Mutating an antibody against a bacterial STAS domain protein

The target was a STAS domain-containing protein from Gammaproteobacteria.

Target sequence: MNTIKDDKYMVVYQPEQANIIFSGSFMLNGTSAYEPILELMKTAAEEQTINPLTIDIRQLQFINSSGINMMTKFVMYITEVKQLKTEVILLITQTTTWQRKLSINLQRLMPSLQEKLA

Starting antibody Fv, numbered sequentially along each chain: VH: EVQLQQSGTVLARPGASVKMSCEASGYTFTNDFIHWLKKRPGQGLEWIGTIFPQFGKTSYNQRFKGKAKLTAVTSTSTAYMELSSLTNEDSAVYYCTREPPPGADEEYTVYWGQGTTLTVSS VL: DIQMTQTTSSLSASLGDRVTISCRASQDISGFLTWYQQKPDGTVKLLIYYADELKSGVPSRFSGSGSGTDYSLTISNLEQEDVANYFCQQDKSSVLTFGGGTKLEIK

The two are predicted to dock like this:
């Protein structure tokens, strides 16, 4: 399953491009509601052994605190739970304060995570 | 209301160790970053390190690796910092701060403790 | 590390004045700057985030501006309660760094 879609948001995993694209507004109720998205991201991290996995959030308009926690669980899955060698690039929009704060927090948990501005 | 209560003033001798605390009330520690900062007179604040309590994950300023050790106990909502091998350079006020996640459902903020004064003298 | 510099360590002004406090970064921080107020009792409050966003509940006489490496906090119509130490923090990197602070006093 490579796409998770709702009226307000979408997540698309593109295996050939090593890319996960987030778009729309993520206001899911509670941590368990994010579990399908977290599992998609875990699968992508395990599959992408050669090219860096890009997490593209440039079209991500809003994400609540539960969604942020899902992102932190993702990087902890890579670094602590599985100790995967997967390289991760977070692709963000320079003008969005919360995306920058997310990038900083994720880099504290996964120092090898790279930020790209577009 | 969120409050960060830090432990009281410490007088210590060179070579000793000290463990100071930062207790939170009114919220759960698990999803936030807890930062520790050092303030000496006439100097700006220095970042010592950060702990993410959910996983006990720490990140340290290279200058404080081996000097500081950060821990947290989520059941009591308390973060701790231990400073070892104390010298006069460790005499300072130490702050803990809480930085919540940057979710769109809350306005950005940072909460501060009142500070703990450490004096190291022979 | 990104160094933050506040060249003015203390500032004296009169009630009703407009004062400007400067903060300079050693490299471009793209507006990722936070301003704090520490009152004489030690209480620290966040005033401005992302260089120019006024935190809710902070009086509108406070404003932030700047870009690149150069940033300013402006206090218009100065009041007695504004006696405090004002310091900046960059949010560009995961290594936190702070300006040295500017102590504001009322004549």
């Amino acid at each position: 399953m490579n796409t998770i879609k709702d009226d307000k948001y979408m997540v698309v995993y593109q295996p050939e491009q090593a890319n996960i694209i987030f778009s729309g507004s993520f206001m899911l109720n509670g941590t368990s509601a994010y579990e399908p998205i977290l599992e998609l991201m875990k699968t992508a991290a395990e599959e992408q052994t050669i090219n860096p996995l890009t997490i593209d959030i440039r079209q991500l308009q809003f994400i609540n605190s539960s969604g942020i926690n899902m992102m932190t669980k993702f990087v902890m899955y890579i670094t602590e739970v599985k100790q995967l060698k997967t390289e991760v690039i977070l692709l963000i929009t320079q003008t969005t304060t919360w995306q920058r704060k997310l990038s900083i927090n994720l880099q504290r948990l996964m120092p090898s995570l790279q930020e790209k501005l577009a | 209301e969120v409050q960060l209560q830090q432990s009281g003033t410490v007088l210590a001798r060179p070579g000793a160790s000290v463990k100071m605390s930062c207790e939170a009330s009114g919220y759960t520690f698990t999803n936030d970053f807890i930062h520790w900062l050092k303030k000496r007179p006439g100097q700006g604040l220095e970042w010592i390190g950060t702990i993410f309590p959910q996983f006990g994950k720490t990140s340290y300023n290279q200058r404080f690796k081996g000097k500081a050790k950060l821990t947290a106990v989520t059941s009591t909502s308390t973060a701790y910092m231990e400073l070892s091998s104390l010298t006069n350079e460790d005499s300072a006020v130490y702050y803990c701060t809480r930085e919540p996640p940057p979710g769109a459902d809350e306005e950005y903020t940072v909460y501060w403790g009142q500070g703990t004064t450490l004096t190291v003298s022979s | 590390d990104i160094q933050m510099t506040q060249t003015t360590s203390s500032l004296s002004a009169s009630l009703g004045d407009r004062v400007t406090i400067s903060c300079r970064a050693s490299q471009d921080i793209s507006g990722f700057l936070t301003w704090y107020q520490q009152k004489p009792d030690g209480t620290v409050k966040l005033l401005i985030y992302y260089a120019d966003e006024l935190k809710s509940g902070v009086p509108s006489r406070f404003s932030g501006s700047g870009s690149g490496t150069d940033y300013s906090l402006t206090i218009s119509n100065l009041e007695q309660e504004d006696v405090a130490n004002y310091f900046c923090q960059q949010d560009k990197s995961s290594v936190l760094t702070f300006g040295g602070g500017t102590k504001l006093e009322i004549k």

Every structure and binding effect here is a model's prediction, presumably a reasonable guess but not a measurement.

Round 1 tested light D91->V, and the predicted effect was neutral. The aspartate in CDR-L3 had formed a salt bridge with target K101, whereas valine only grazed K101 and I104. Heavy E99 also paired with K101, which may have made the loss tolerable. The starting design remained the parent.

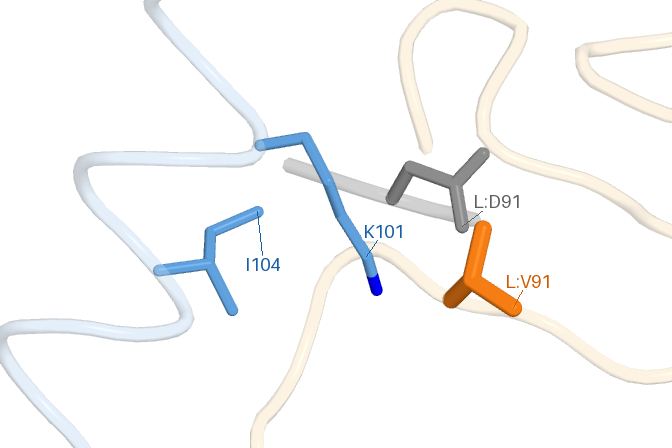
Light D91->V beside target K101 and I104, with the old side chain gray, the new one orange and target residues blue. The close-ups each come from a single predicted structure, whose polar contacts are dashed; the discussion ignores those that don't recur across predictions.

Round 2 combined heavy A104->E with light F32->Y, for no net predicted effect. In CDR-H3, glutamate kept alanine's contact with target F62 and backbone hydrogen bond to I63, while adding packing and a hydrogen bond with W98. In CDR-L1, tyrosine retained target R100 but lost T97. Neither mutation was kept.

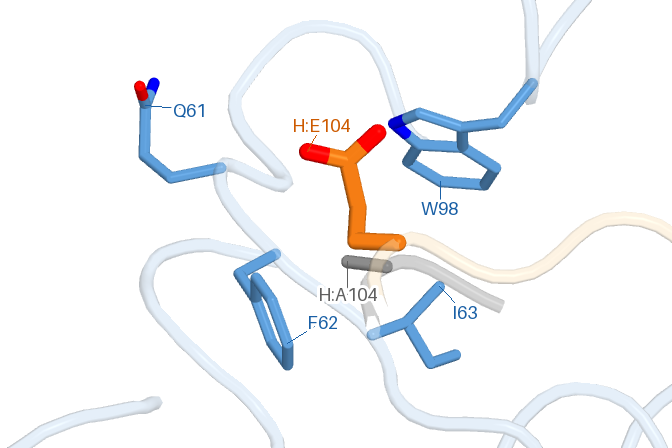
Heavy A104->E with target Q61, F62, I63 and W98.

In round 3, light S94->T had a positive predicted effect. The backbone of this CDR-L3 residue still hydrogen-bonded to target R108, but threonine also rested against Q107 and R108, and light F32 gained contact with target K101. The extra methyl group probably improved the fit against these long side chains. This variant became the parent.

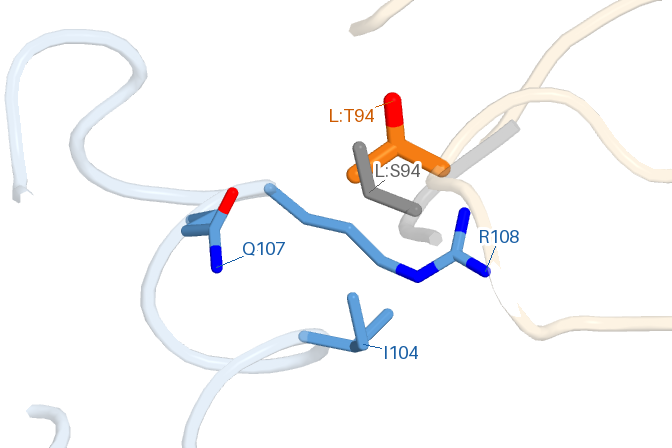
Light S94->T with target I104, Q107 and R108.

Heavy A104->S followed in round 4 and was predicted to be neutral. Like alanine, serine lay against target F62 and made the backbone bond to I63, so its hydroxyl apparently added little. Light F32 lost its contact with target K101, and the parent stayed.

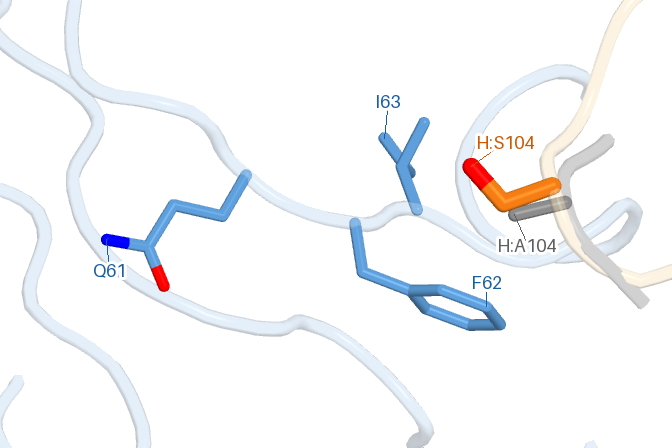
Heavy A104->S with target Q61, F62 and I63.

Round 5 paired heavy F33->Y with light K92->W, and the predicted effect was negligible. In CDR-H1, tyrosine held target N105 and L109 but gave up R108, which heavy T50 picked up. Tryptophan removed a positive charge near target R100, leaning on that arginine and hydrogen-bonding to it through the backbone. Gains and losses may have cancelled, and the pair was dropped.

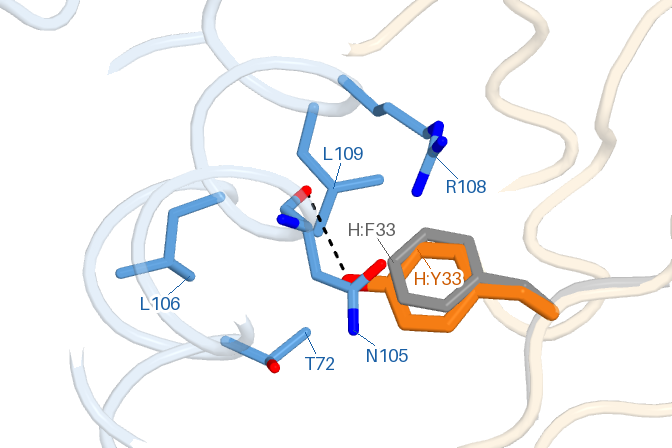
Heavy F33->Y with target T72, N105, L106, R108 and L109.

For heavy F33->L, in round 6, the predicted effect was negative. Phenylalanine had covered target N105, R108 and L109, but leucine only brushed the first two. Heavy D105 also lost a hydrogen bond to target S65, and new contacts from heavy F52 and F55 did not compensate. Since tyrosine had been tolerated, this helical surface seemed to need a broad aromatic ring. Leucine was rejected.

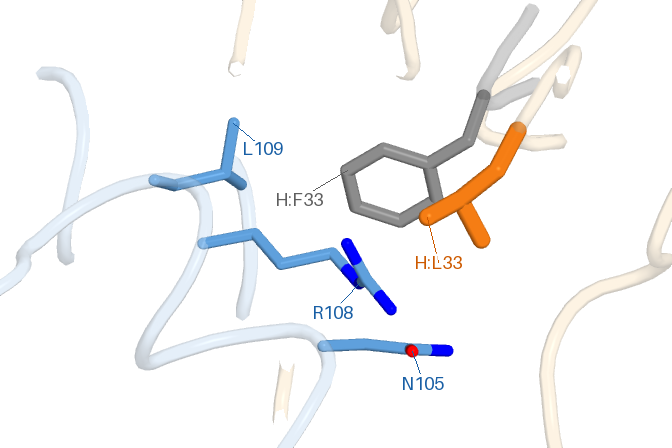
Heavy F33->L with target N105, R108 and L109.

Round 7 introduced light S93->K, with a neutral predicted effect. Serine had only skimmed target I104 and R108, and lysine skimmed R108 alone. This CDR-L3 position was probably too peripheral for the charge to matter, and the parent was unchanged.

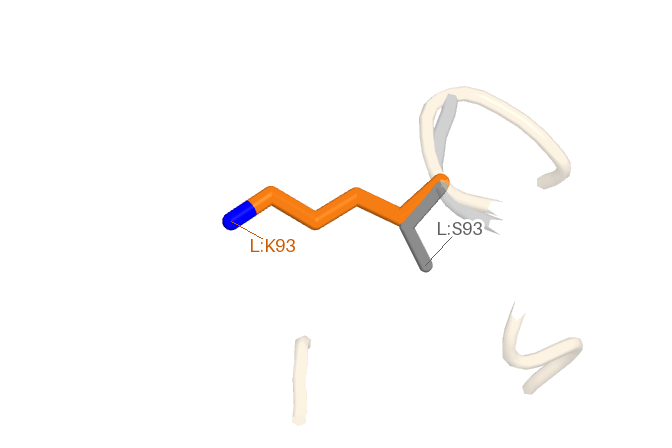
Light S93->K, with no target residue near enough to be drawn.

Heavy G103->D, in round 8, also had no appreciable predicted effect. Like glycine, aspartate made only glancing contacts around target I63, S65 and I68, but its surroundings shifted. Heavy N31 gained a hydrogen bond to the target S65 backbone, heavy Q54 gained one to target N69, and heavy F55 reached target K73. In exchange, heavy A104 lost its bond to target I63, while heavy D105 let go of target N64 and the S65 backbone. The trade looked even and was not kept.

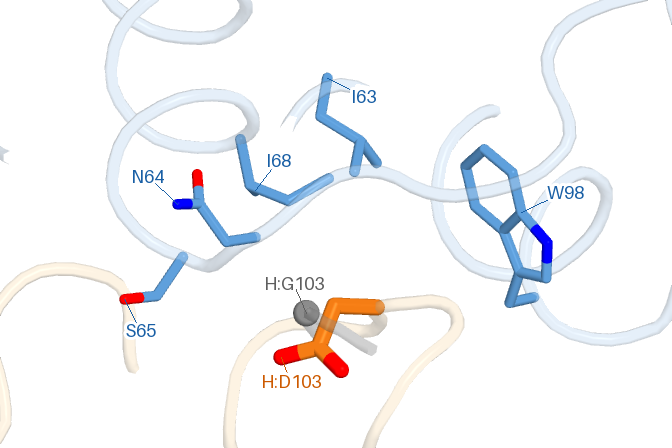
Heavy G103->D with target I63, N64, S65, I68 and W98.

In round 9 the mutation was heavy F52->I, and its predicted effect was negative. The CDR-H2 ring had spanned target T72 and L109, whereas isoleucine reached only L109. Heavy F33 lost L109 as well, suggesting that the two rings worked as one hydrophobic patch. Phenylalanine stayed.

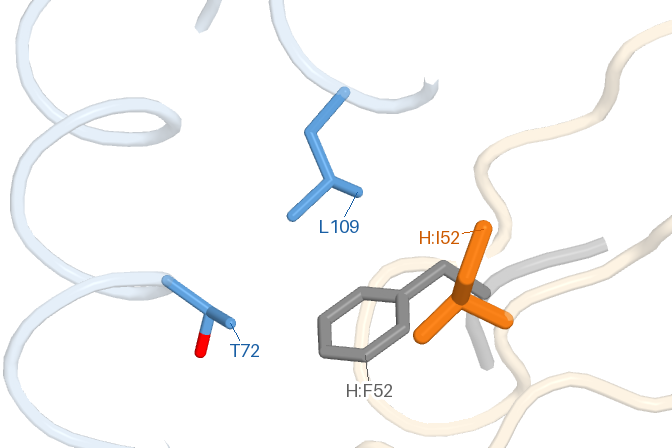
Heavy F52->I with target T72 and L109.

Round 10, heavy F55->L, gave a negative predicted effect. Both side chains at this CDR-H2 position sat against target M76. Light F32 lost target K101, but that had happened without penalty in round 4, so the contacts did not explain the result. Leucine may simply have covered the methionine less well, and it was discarded.

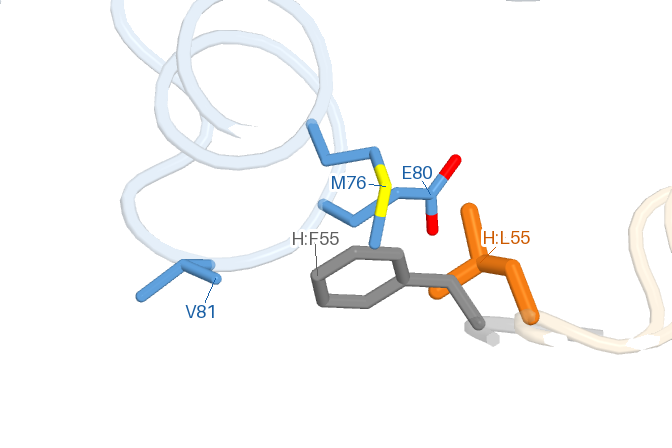
Heavy F55->L with target M76, E80 and V81.

Round 11 brought heavy G103->E together with light F32->L, and the predicted effect was positive. Glutamate settled against target N64 and S65, which glycine had only grazed. Leucine gave up the ring's packing with target T97, R100 and K101, leaving a faint touch on R100. The surrounding contacts shifted as in round 8, so that rearrangement alone was unlikely to be the cause. Glutamate's longer reach may have helped, but neither mutation was tested alone. Both went into the new parent.

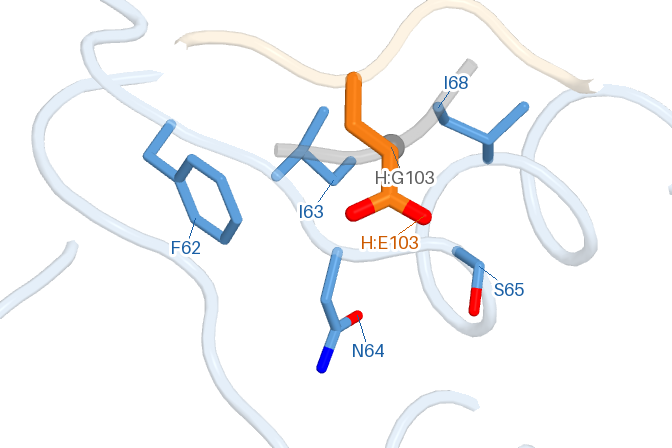
Heavy G103->E with target F62, I63, N64, S65 and I68.

The predicted effect of heavy D105->E with light K92->Y, in round 12, was neutral. Heavy D105 now only brushed target F62, and glutamate found no lasting contact, although heavy E103 gained a hydrogen bond to the target S65 backbone. Tyrosine removed the like charge near target R100 but hardly engaged it. As in round 5, relieving that repulsion brought no evident benefit, and the parent stood.

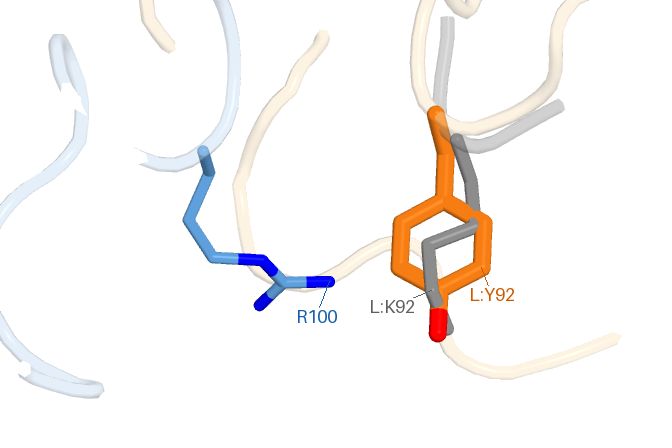
Light K92->Y with target R100.

Round 13 tried heavy A104->S alongside light G31->N, with essentially no predicted effect. Serine kept alanine's contacts with target F62 and W98, restored the backbone bond to I63 and added another hydrogen bond to that backbone. Such bonds may only replace those made with water. Light position 31, in CDR-L1, had no persistent target contact with either residue. Neither mutation was carried forward.

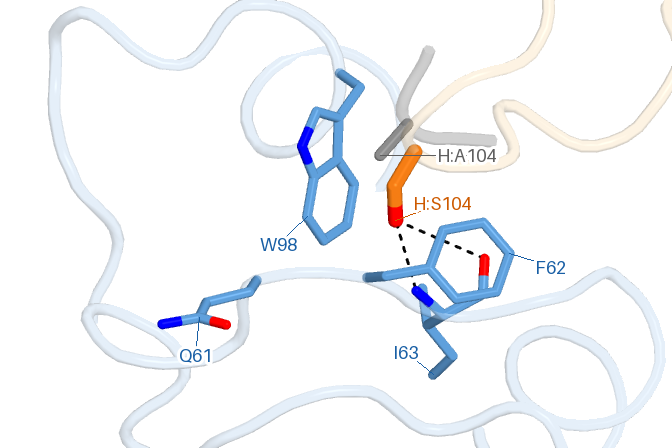
Heavy A104->S with target Q61, F62, I63 and W98.

Heavy F55->W and light T94->D, in round 14, had a negative predicted effect. Tryptophan kept target M76 and reached V81, but left T72 and K73. Aspartate preserved the backbone bond and packing with target R108, yet lost Q107 and formed no salt bridge despite its charge. Either mutation could have been responsible, and both were rejected.

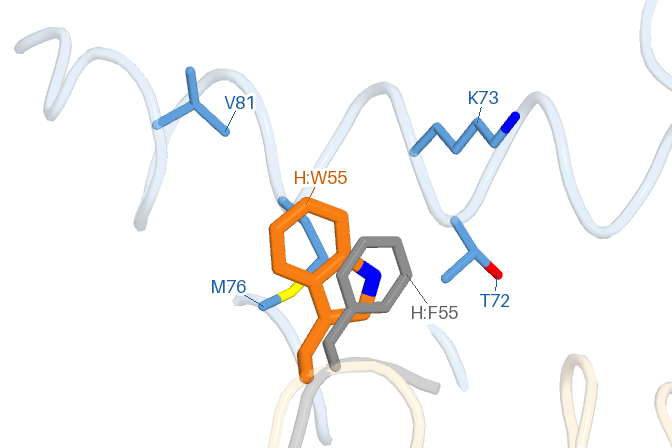
Heavy F55->W with target T72, K73, M76 and V81.

Round 15 tested heavy D105->E alone, and the predicted effect was neutral. Both acids merely brushed target F62, so the extra length apparently offered nothing. The parent was retained.

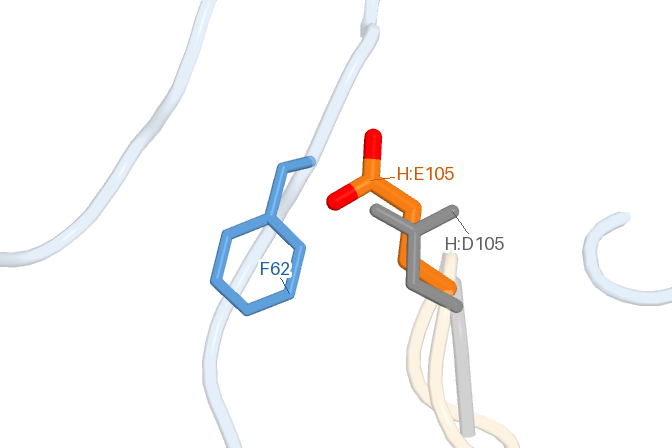
Heavy D105->E with target F62.

The best design was the round 11 variant, carrying light S94->T, heavy G103->E and light F32->L. Its predicted binding was far better than that of the starting antibody, and its interface was modelled with confidence.

Final sequence: VH: EVQLQQSGTVLARPGASVKMSCEASGYTFTNDFIHWLKKRPGQGLEWIGTIFPQFGKTSYNQRFKGKAKLTAVTSTSTAYMELSSLTNEDSAVYYCTREPPPEADEEYTVYWGQGTTLTVSS VL: DIQMTQTTSSLSASLGDRVTISCRASQDISGLLTWYQQKPDGTVKLLIYYADELKSGVPSRFSGSGSGTDYSLTISNLEQEDVANYFCQQDKSTVLTFGGGTKLEIK

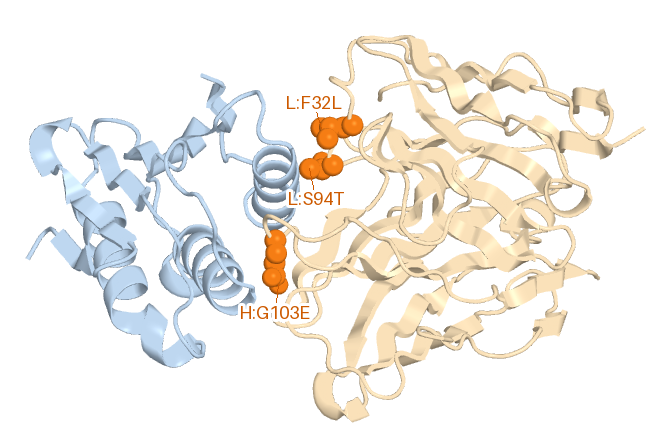
The whole final complex, with the target pale blue, the antibody pale orange and side chains that differ from the start as orange spheres.

For this target, the predictions favor aromatic rings against the helical face: heavy F33 on target N105, R108 and L109, heavy F52 on target T72 and L109, and heavy F55 on target T72, K73 and M76. They favor threonine at light 94, against target Q107 and R108, and glutamate at heavy 103, against target N64 and S65, though the latter was seen only with leucine at light 32. Salt bridges from heavy K57 to target E80, and from heavy E99 and light D91 to target K101, complete the modelled interface, although the one from light D91 appeared dispensable.

The predictions argue against replacing the three heavy-chain rings with smaller aliphatic side chains, and against combining tryptophan at heavy 55 with aspartate at light 94. Heavy 104 and 105 and light 31, 92 and 93 tolerated the mutations tried but offered no expected gain, even where hydrogen bonds were added.